Q: The target is a MobC family plasmid mobilization relaxosome protein from Bacteroidales: MNPQTPREKNSKGGRPKKPENELRLYPVKVYFDEANHRKLMNRSRRTGQPLSTIVYELAINGYVREPFTKEEVSMLRSLSGMANNLNQLARQANTYGFQQMAIEVANVVRKVDDLLIKISEK

The starting minibinder is: DEEDEEDEEDEKEAEKMIKNIEKNLGESEETIKDLKKKAKKNGEEAEFVDRLERLLKIMKKILKYLI

Computed backbone of the complex, before any changes:
């Protein structure tokens, strides 16, 4: 991959043509489900821009998040269960009063502590 | 390609879990605000609500760290 010599010598004529490294020469095929394709079509209709332009701008100006590791997925799964337990405890106390909730809260605290230890162990 | 398919499924599961966490933490926060109004001060009820608030804050921090 060799970048072309800069176009500085084109100052005498009209507008310099783009270097080969700026030309959009490489296709990428992407398939969308119906709902997301409809969202892109609606944006194209509202903005007046072609779908290809919208996809290009989103791809270039967006970001790609790194995939979660297996360990991170496991931690998210644990956290999801804990968040559900917290919600249930709060609802039970709100509905039935505070009596006998201390044991259940202690269980959630222990699970959170175990997760924090797991995060700190590397 | 088996690893690629497994990674895609993990990403979908992770996204679902994140949405579930955000939903439950948001609902918990609102419910805990109500409990705080109901709880008698300087007793077991106040201590219970304080523990819920601490759990909520810690879980929010853990989520932020993971994502």
């Amino acid at each position: 991959m060799n970048p072309q010599t800069p176009r500085e010598k084109n100052s005498k004529g009209g507008r310099p043509k783009k270097p080969e490294n700026e030309l959009r020469l490489y296709p990428v095929k992407v398939y969308f489900d119906e709902a997301n394709h409809r969202k892109l079509m609606n944006r194209s209709r509202r903005t007046g821009q072609p779908l290809s332009t919208i996809v290009y701008e989103l791809a270039i100006n967006g970001y790609v998040r790194e995939p979660f590791t297996k360990e991170e997925v496991s931690m998210l799964r644990s956290l999801s269960g804990m968040a559900n337990n917290l919600n249930q405890l709060a609802r039970q106390a709100n509905t039935y009063g505070f009596q006998q909730m201390a044991i259940e809260v202690a269980n959630v605290v222990r699970k959170v502590d175990d997760l924090l230890i797991k995060i700190s162990e590397k | 390609d088996e690893e690629d398919e497994e990674d895609e499924e993990d990403e979908k599961e992770a996204e679902k879990m994140i949405k579930n966490i955000e939903k439950n933490l948001g609902e918990s926060e609102e419910t805990i605000k109500d409990l705080k109004k109901k709880a008698k001060k300087n007793g077991e009820e106040a201590e219970f609500v304080d523990r819920l608030e601490r759990l909520l804050k810690i879980m929010k921090k853990i989520l932020k760290y993971l994502i």

All structures and binding outcomes here are computed, not measured.

What does E6->D/E11->Q/D34->F/L55->Y do?

A: Predicted affinity is about the same. Salt bridges to target K70 and R65 disappear from binder positions 6 and 11, while F34 settles against target N94. On the second helix, Y55 keeps only target V109 from leucine's hydrophobic patch. The starting design remains the parent sequence.

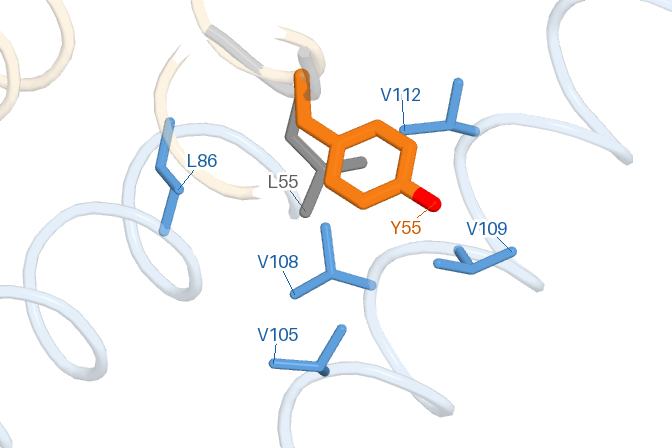
L55->Y near target L86, V109 and V112, with the old side chain gray, the new orange and target residues blue. Dashes in these pictures mark polar contacts in a single prediction; the text follows the consensus of the predictions, so the two can differ.

Q: What about D10->E/E11->D/L56->E/L63->N?

A: This design is far less likely to bind, by the model, and cannot be placed reliably. Polar groups replace second-helix leucines that met target L86 and L79, probably a poor fit for those greasy surfaces.

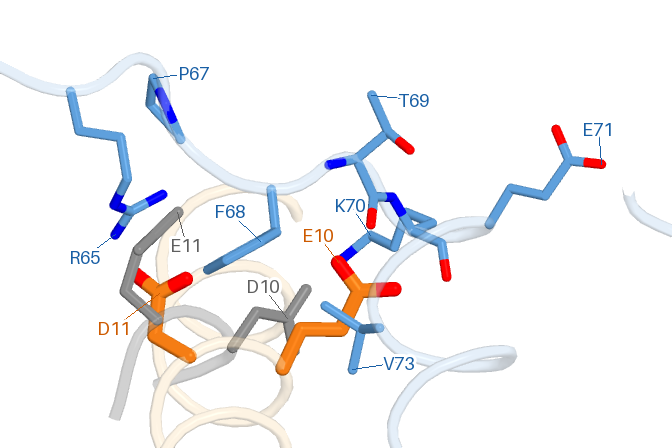
E11->D/D10->E overlaid on the parent's pose, near target R65 and K70.

Q: And E11->R/L25->I/E27->K/Y65->W?

A: Predicted affinity is lower. Both charge reversals remove first-helix salt bridges, to target R65 and R91, and the binder's K27 now sits near R91, where repulsion is plausible. I25 loses target A83, while W65 retains target I119.

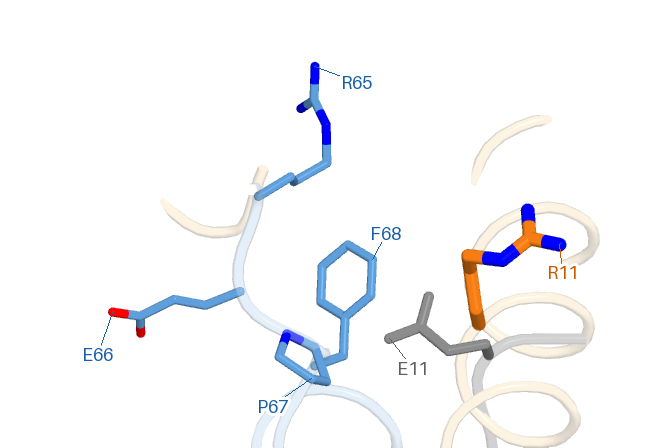
E11->R near target R65, P67 and F68.

Q: How does N24->D/E27->G/E45->N fare?

A: Predicted binding hardly changes. Binder D24 preserves the hydrogen bond to target N87, and loop residue N45 still meets target F98. Glycine gives up the salt bridge to target R91, suggesting that it is dispensable.

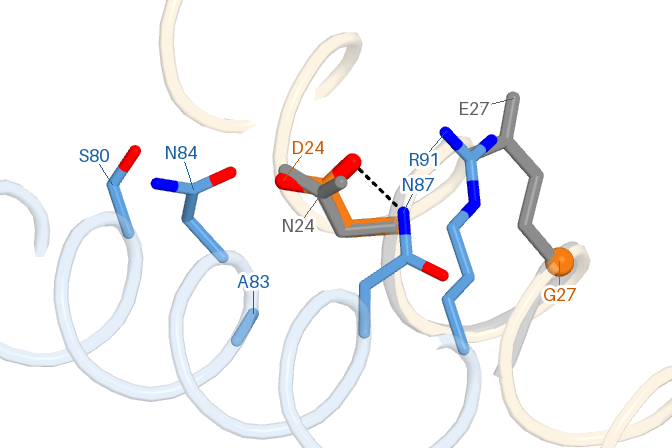
N24->D/E27->G near target N84, N87 and R91.

Q: What happens with I21->H/E27->Y/K38->Y/L66->Q?

A: It is predicted to impair binding severely, leaving no dependable arrangement. Binder I21 and L66 covered target L79, M75 and L76, which polar replacements may suit poorly. The lysine that hydrogen-bonded to target N94 also goes.

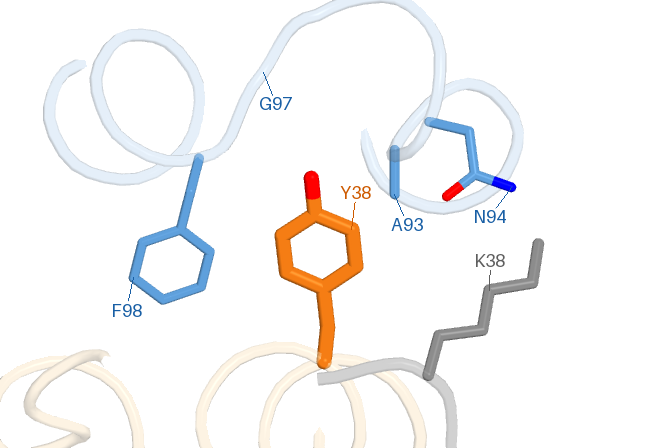
K38->Y near target N94 and F98.

Q: And E13->N/M17->N/A39->N/I62->L?

A: Predicted affinity holds level. Binder N13 loses the salt bridge to target R77, but N17 adds a hydrogen bond to target S80. L62 stays hydrophobic, keeping target L79 and L116 while releasing L115.

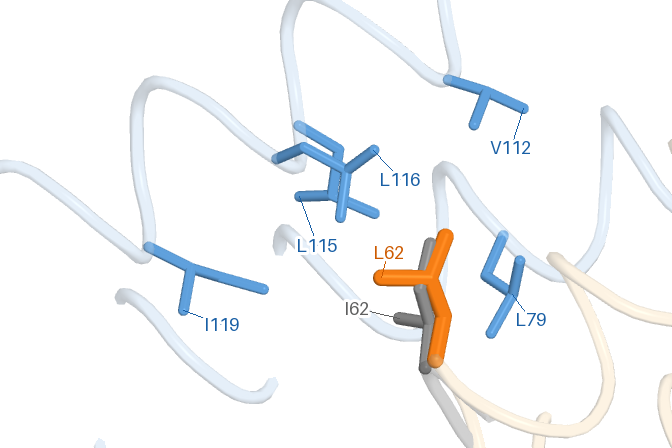
I62->L near target L79, L115 and L116.

Q: What does N20->S/N24->S/S28->N/M59->Y do?

A: The design is less likely to bind, by the model. The shorter serines lose hydrogen bonds to target S80 and N87, although others form. Binder Y59 keeps methionine's partners and adds target V112, so extra contact does not guarantee a gain.

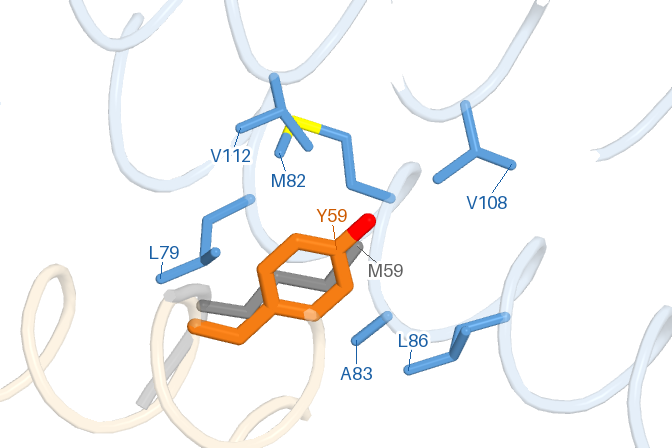
M59->Y near target L79, M82, L86 and V112.

Q: How about E27->R/K38->M/E45->A/F48->Y?

A: This is predicted to impair binding. Binder R27 and M38 lose hydrogen bonds to target N87 and N94, and R27 cannot pair with target R91. Y48 keeps target F98 but trades A93, M101 and V105 for A102.

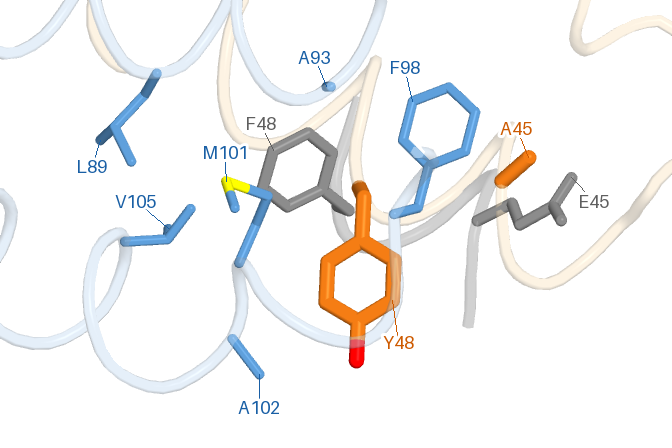
F48->Y/E45->A near target F98, M101 and A102.

Q: And M17->F/F48->H/M59->Q?

A: Predicted affinity stays about level. Binder F17 additionally reaches target V73, while H48 lets go of target A93 and V105. Q59, unbranched near the backbone like methionine, still lies against target L79 and M82 and hydrogen-bonds to the target's backbone.

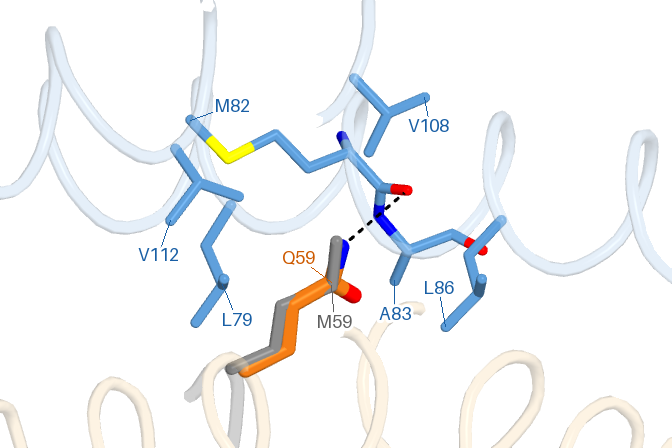
M59->Q near target L79, M82 and A83.

Q: What comes of L25->Y/E27->K/L35->E/I62->H?

A: Predicted affinity is far lower, and the placement is uncertain. Binder L35 lay against target A90, A93 and F98, and I62 against target L79, L115 and L116. Burying charged or polar replacements there is probably costly.

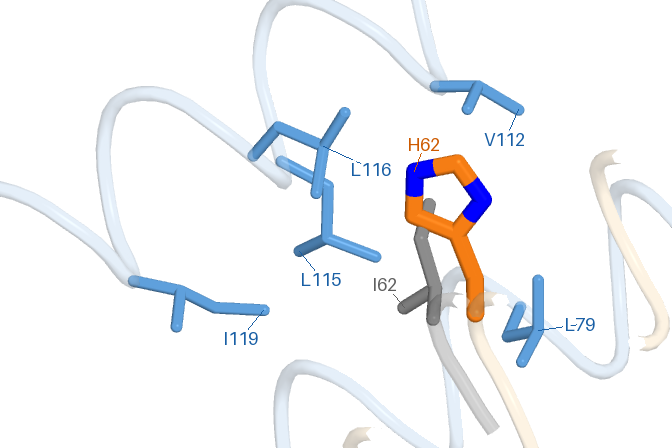
I62->H near target L79, L115 and L116.

Q: What about L35->M/E45->R/M59->Y/L63->W?

A: By the model, binding is much less likely. Binder M35 and R45 both lose target F98, Y59 loses target L86, and W63 shifts from target L79 to L76. The large rings may disturb the fit between the helices.

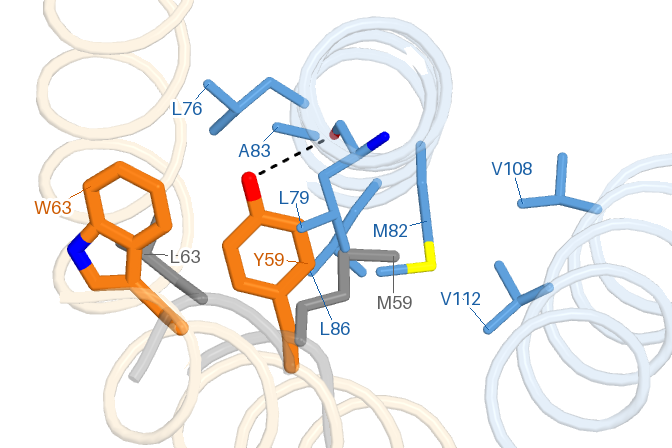
M59->Y/L63->W near target L76, L79 and L86.

Q: And D7->S/E13->D/N20->T/I58->T?

A: Predicted binding is essentially unchanged. Binder D13 and T20 give up a salt bridge to target R77 and a hydrogen bond to target S80, apparently minor links. T58 rests against target V112, which isoleucine only grazed.

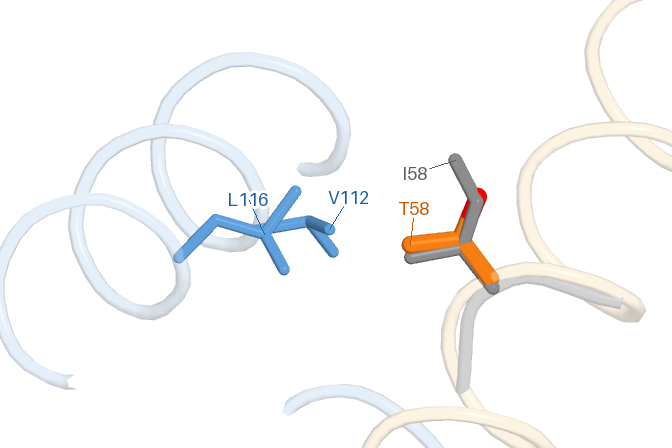
I58->T near target V112 and L116.

Q: How does T31->I/L35->S/L56->Y/M59->R fare?

A: It is predicted to impair binding sharply. Binder I31 gains contacts, but the small S35 leaves target A90 and A93, and Y56 leaves target L86. R59 brings charge against target L79 and L86, probably an unfavorable setting.

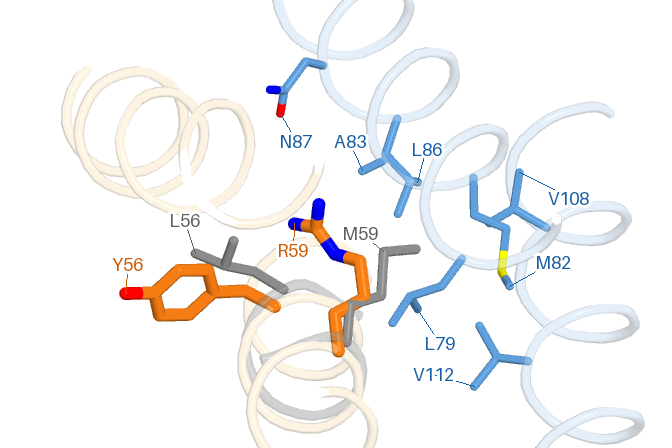
M59->R/L56->Y near target L79, A83 and L86.

Q: What does A14->L/I18->A/L56->M/M59->W do?

A: Predicted affinity is much lower, with no trustworthy placement. Binder A14 and I18 both met target F68, so enlarging one and shrinking the other may spoil that fit. Tryptophan may also crowd methionine's site beside target L79 and M82.

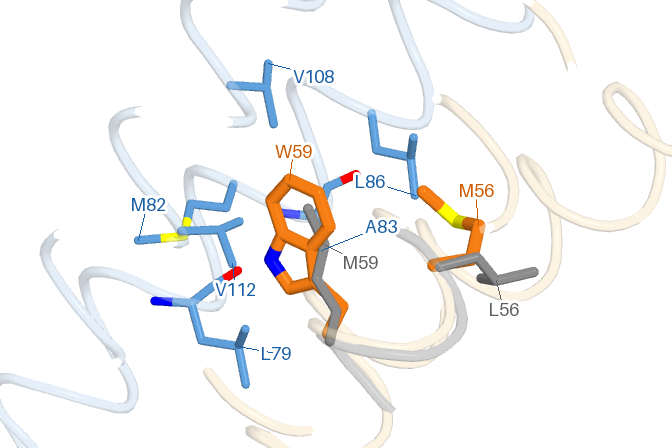
M59->W/L56->M overlaid on the parent's pose, near target L79, M82 and L86.

Q: And N24->Q/L25->I/E45->Q/M59->R?

A: The model makes this design far less likely to bind and finds no reliable arrangement. Arginine again replaces a methionine facing hydrophobic target residues, though the substitutions at 24 and 25, formerly against target A83, could contribute.

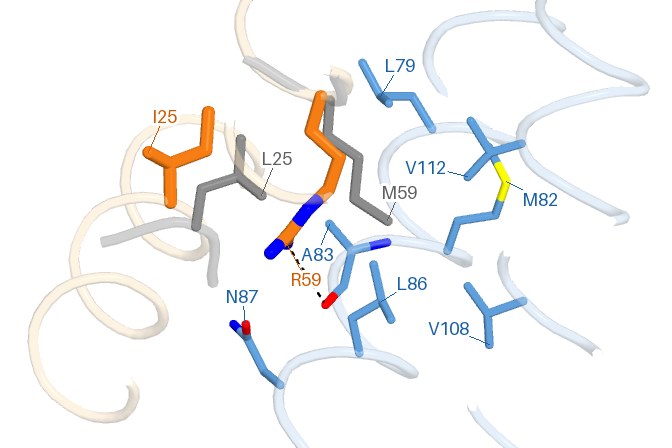
M59->R/L25->I near target L79, A83 and L86.

Q: What happens with E27->G/E45->D/F48->H?

A: It is predicted to improve binding and becomes the parent sequence. Binder G27 drops the salt bridge to target R91, D45 leaves target F98, and H48 keeps only F98, which L52 now also meets. These mostly lost contacts do not explain the gain.

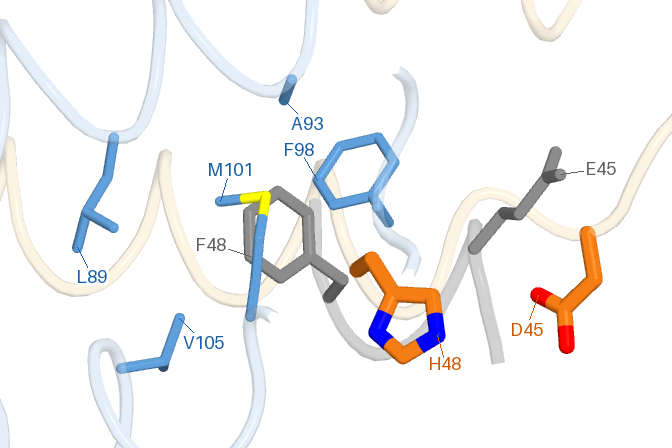
F48->H/E45->D near target F98, M101 and V105.

Q: How about M17->F/N24->D/H48->E/L52->F?

A: Predicted affinity is higher, and this becomes the parent sequence. Binder F52 keeps target L86 and F98 and adds L89, A90 and V105, plausibly filling a hydrophobic hollow. F17 gains target S80, D24 adds a hydrogen bond to target N84, and E48 retains F98. No substitution can take sole credit.

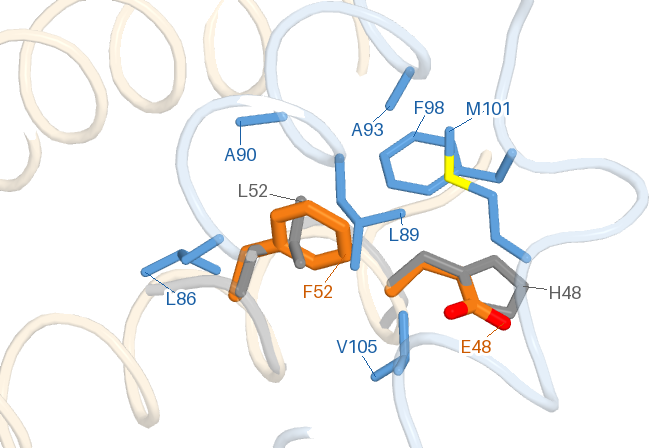
L52->F/H48->E near target L86, L89, F98 and V105.

Q: And D10->W/E11->W/S28->T/L55->T?

A: Predicted affinity barely moves, so the parent sequence stays. The tryptophans lie against target K70 and R65, perhaps offsetting the lost salt bridges. Binder T28 gains target L86, while T55 exchanges target V108 and V109 for V112.

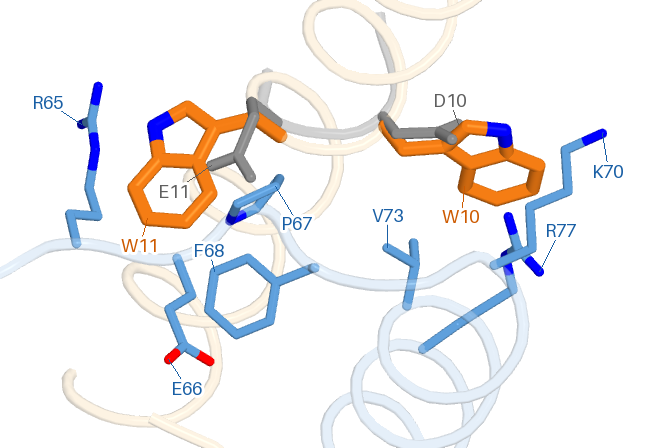
E11->W/D10->W near target R65, F68, K70 and V73.

Q: Which design is best overall?

A: The one carrying M17->F/N24->D/E27->G/E45->D/F48->E/L52->F, whose predicted affinity is far higher than the start's: DEEDEEDEEDEKEAEKFIKNIEKDLGGSEETIKDLKKKAKKNGEDAEEVDRFERLLKIMKKILKYLI

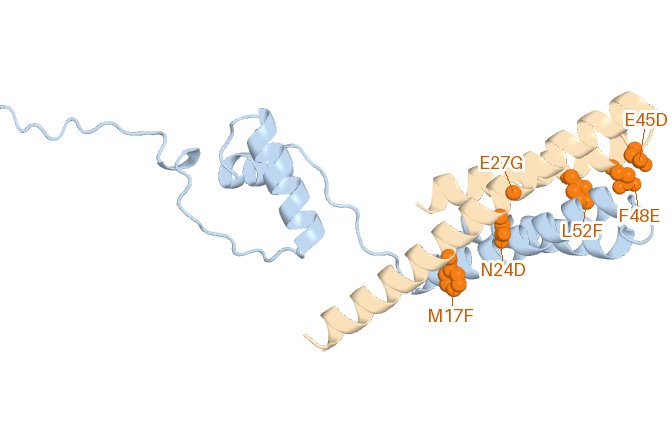
The final complex, with the target pale blue, the binder pale orange and side chains differing from the start as orange spheres.

Q: What does this target want from a binder?

A: The predictions favor two helices covering its long hydrophobic face. That means aliphatic residues at binder positions 18, 21, 62, 63 and 66, around target F68, L76 and L79, and leucines at 25, 35 and 56. Phenylalanine appears to suit 52, between target L86 and F98, and 17, beside target V73. Position 59 seems to need a slender, uncharged side chain, methionine or glutamine.

Among polar contacts, the best design keeps binder D24 bonded to target N84 and N87, and K38 to target N94. Salt bridges from the binder's N-terminal end look replaceable, and position 48 tolerates polar residues.

The predictions disfavor rings or arginine at 59, positive charge at 27 near target R91, and polar replacements at 21, 35, 56, 63 or 66. Because substitutions always come in groups, these preferences are inferences.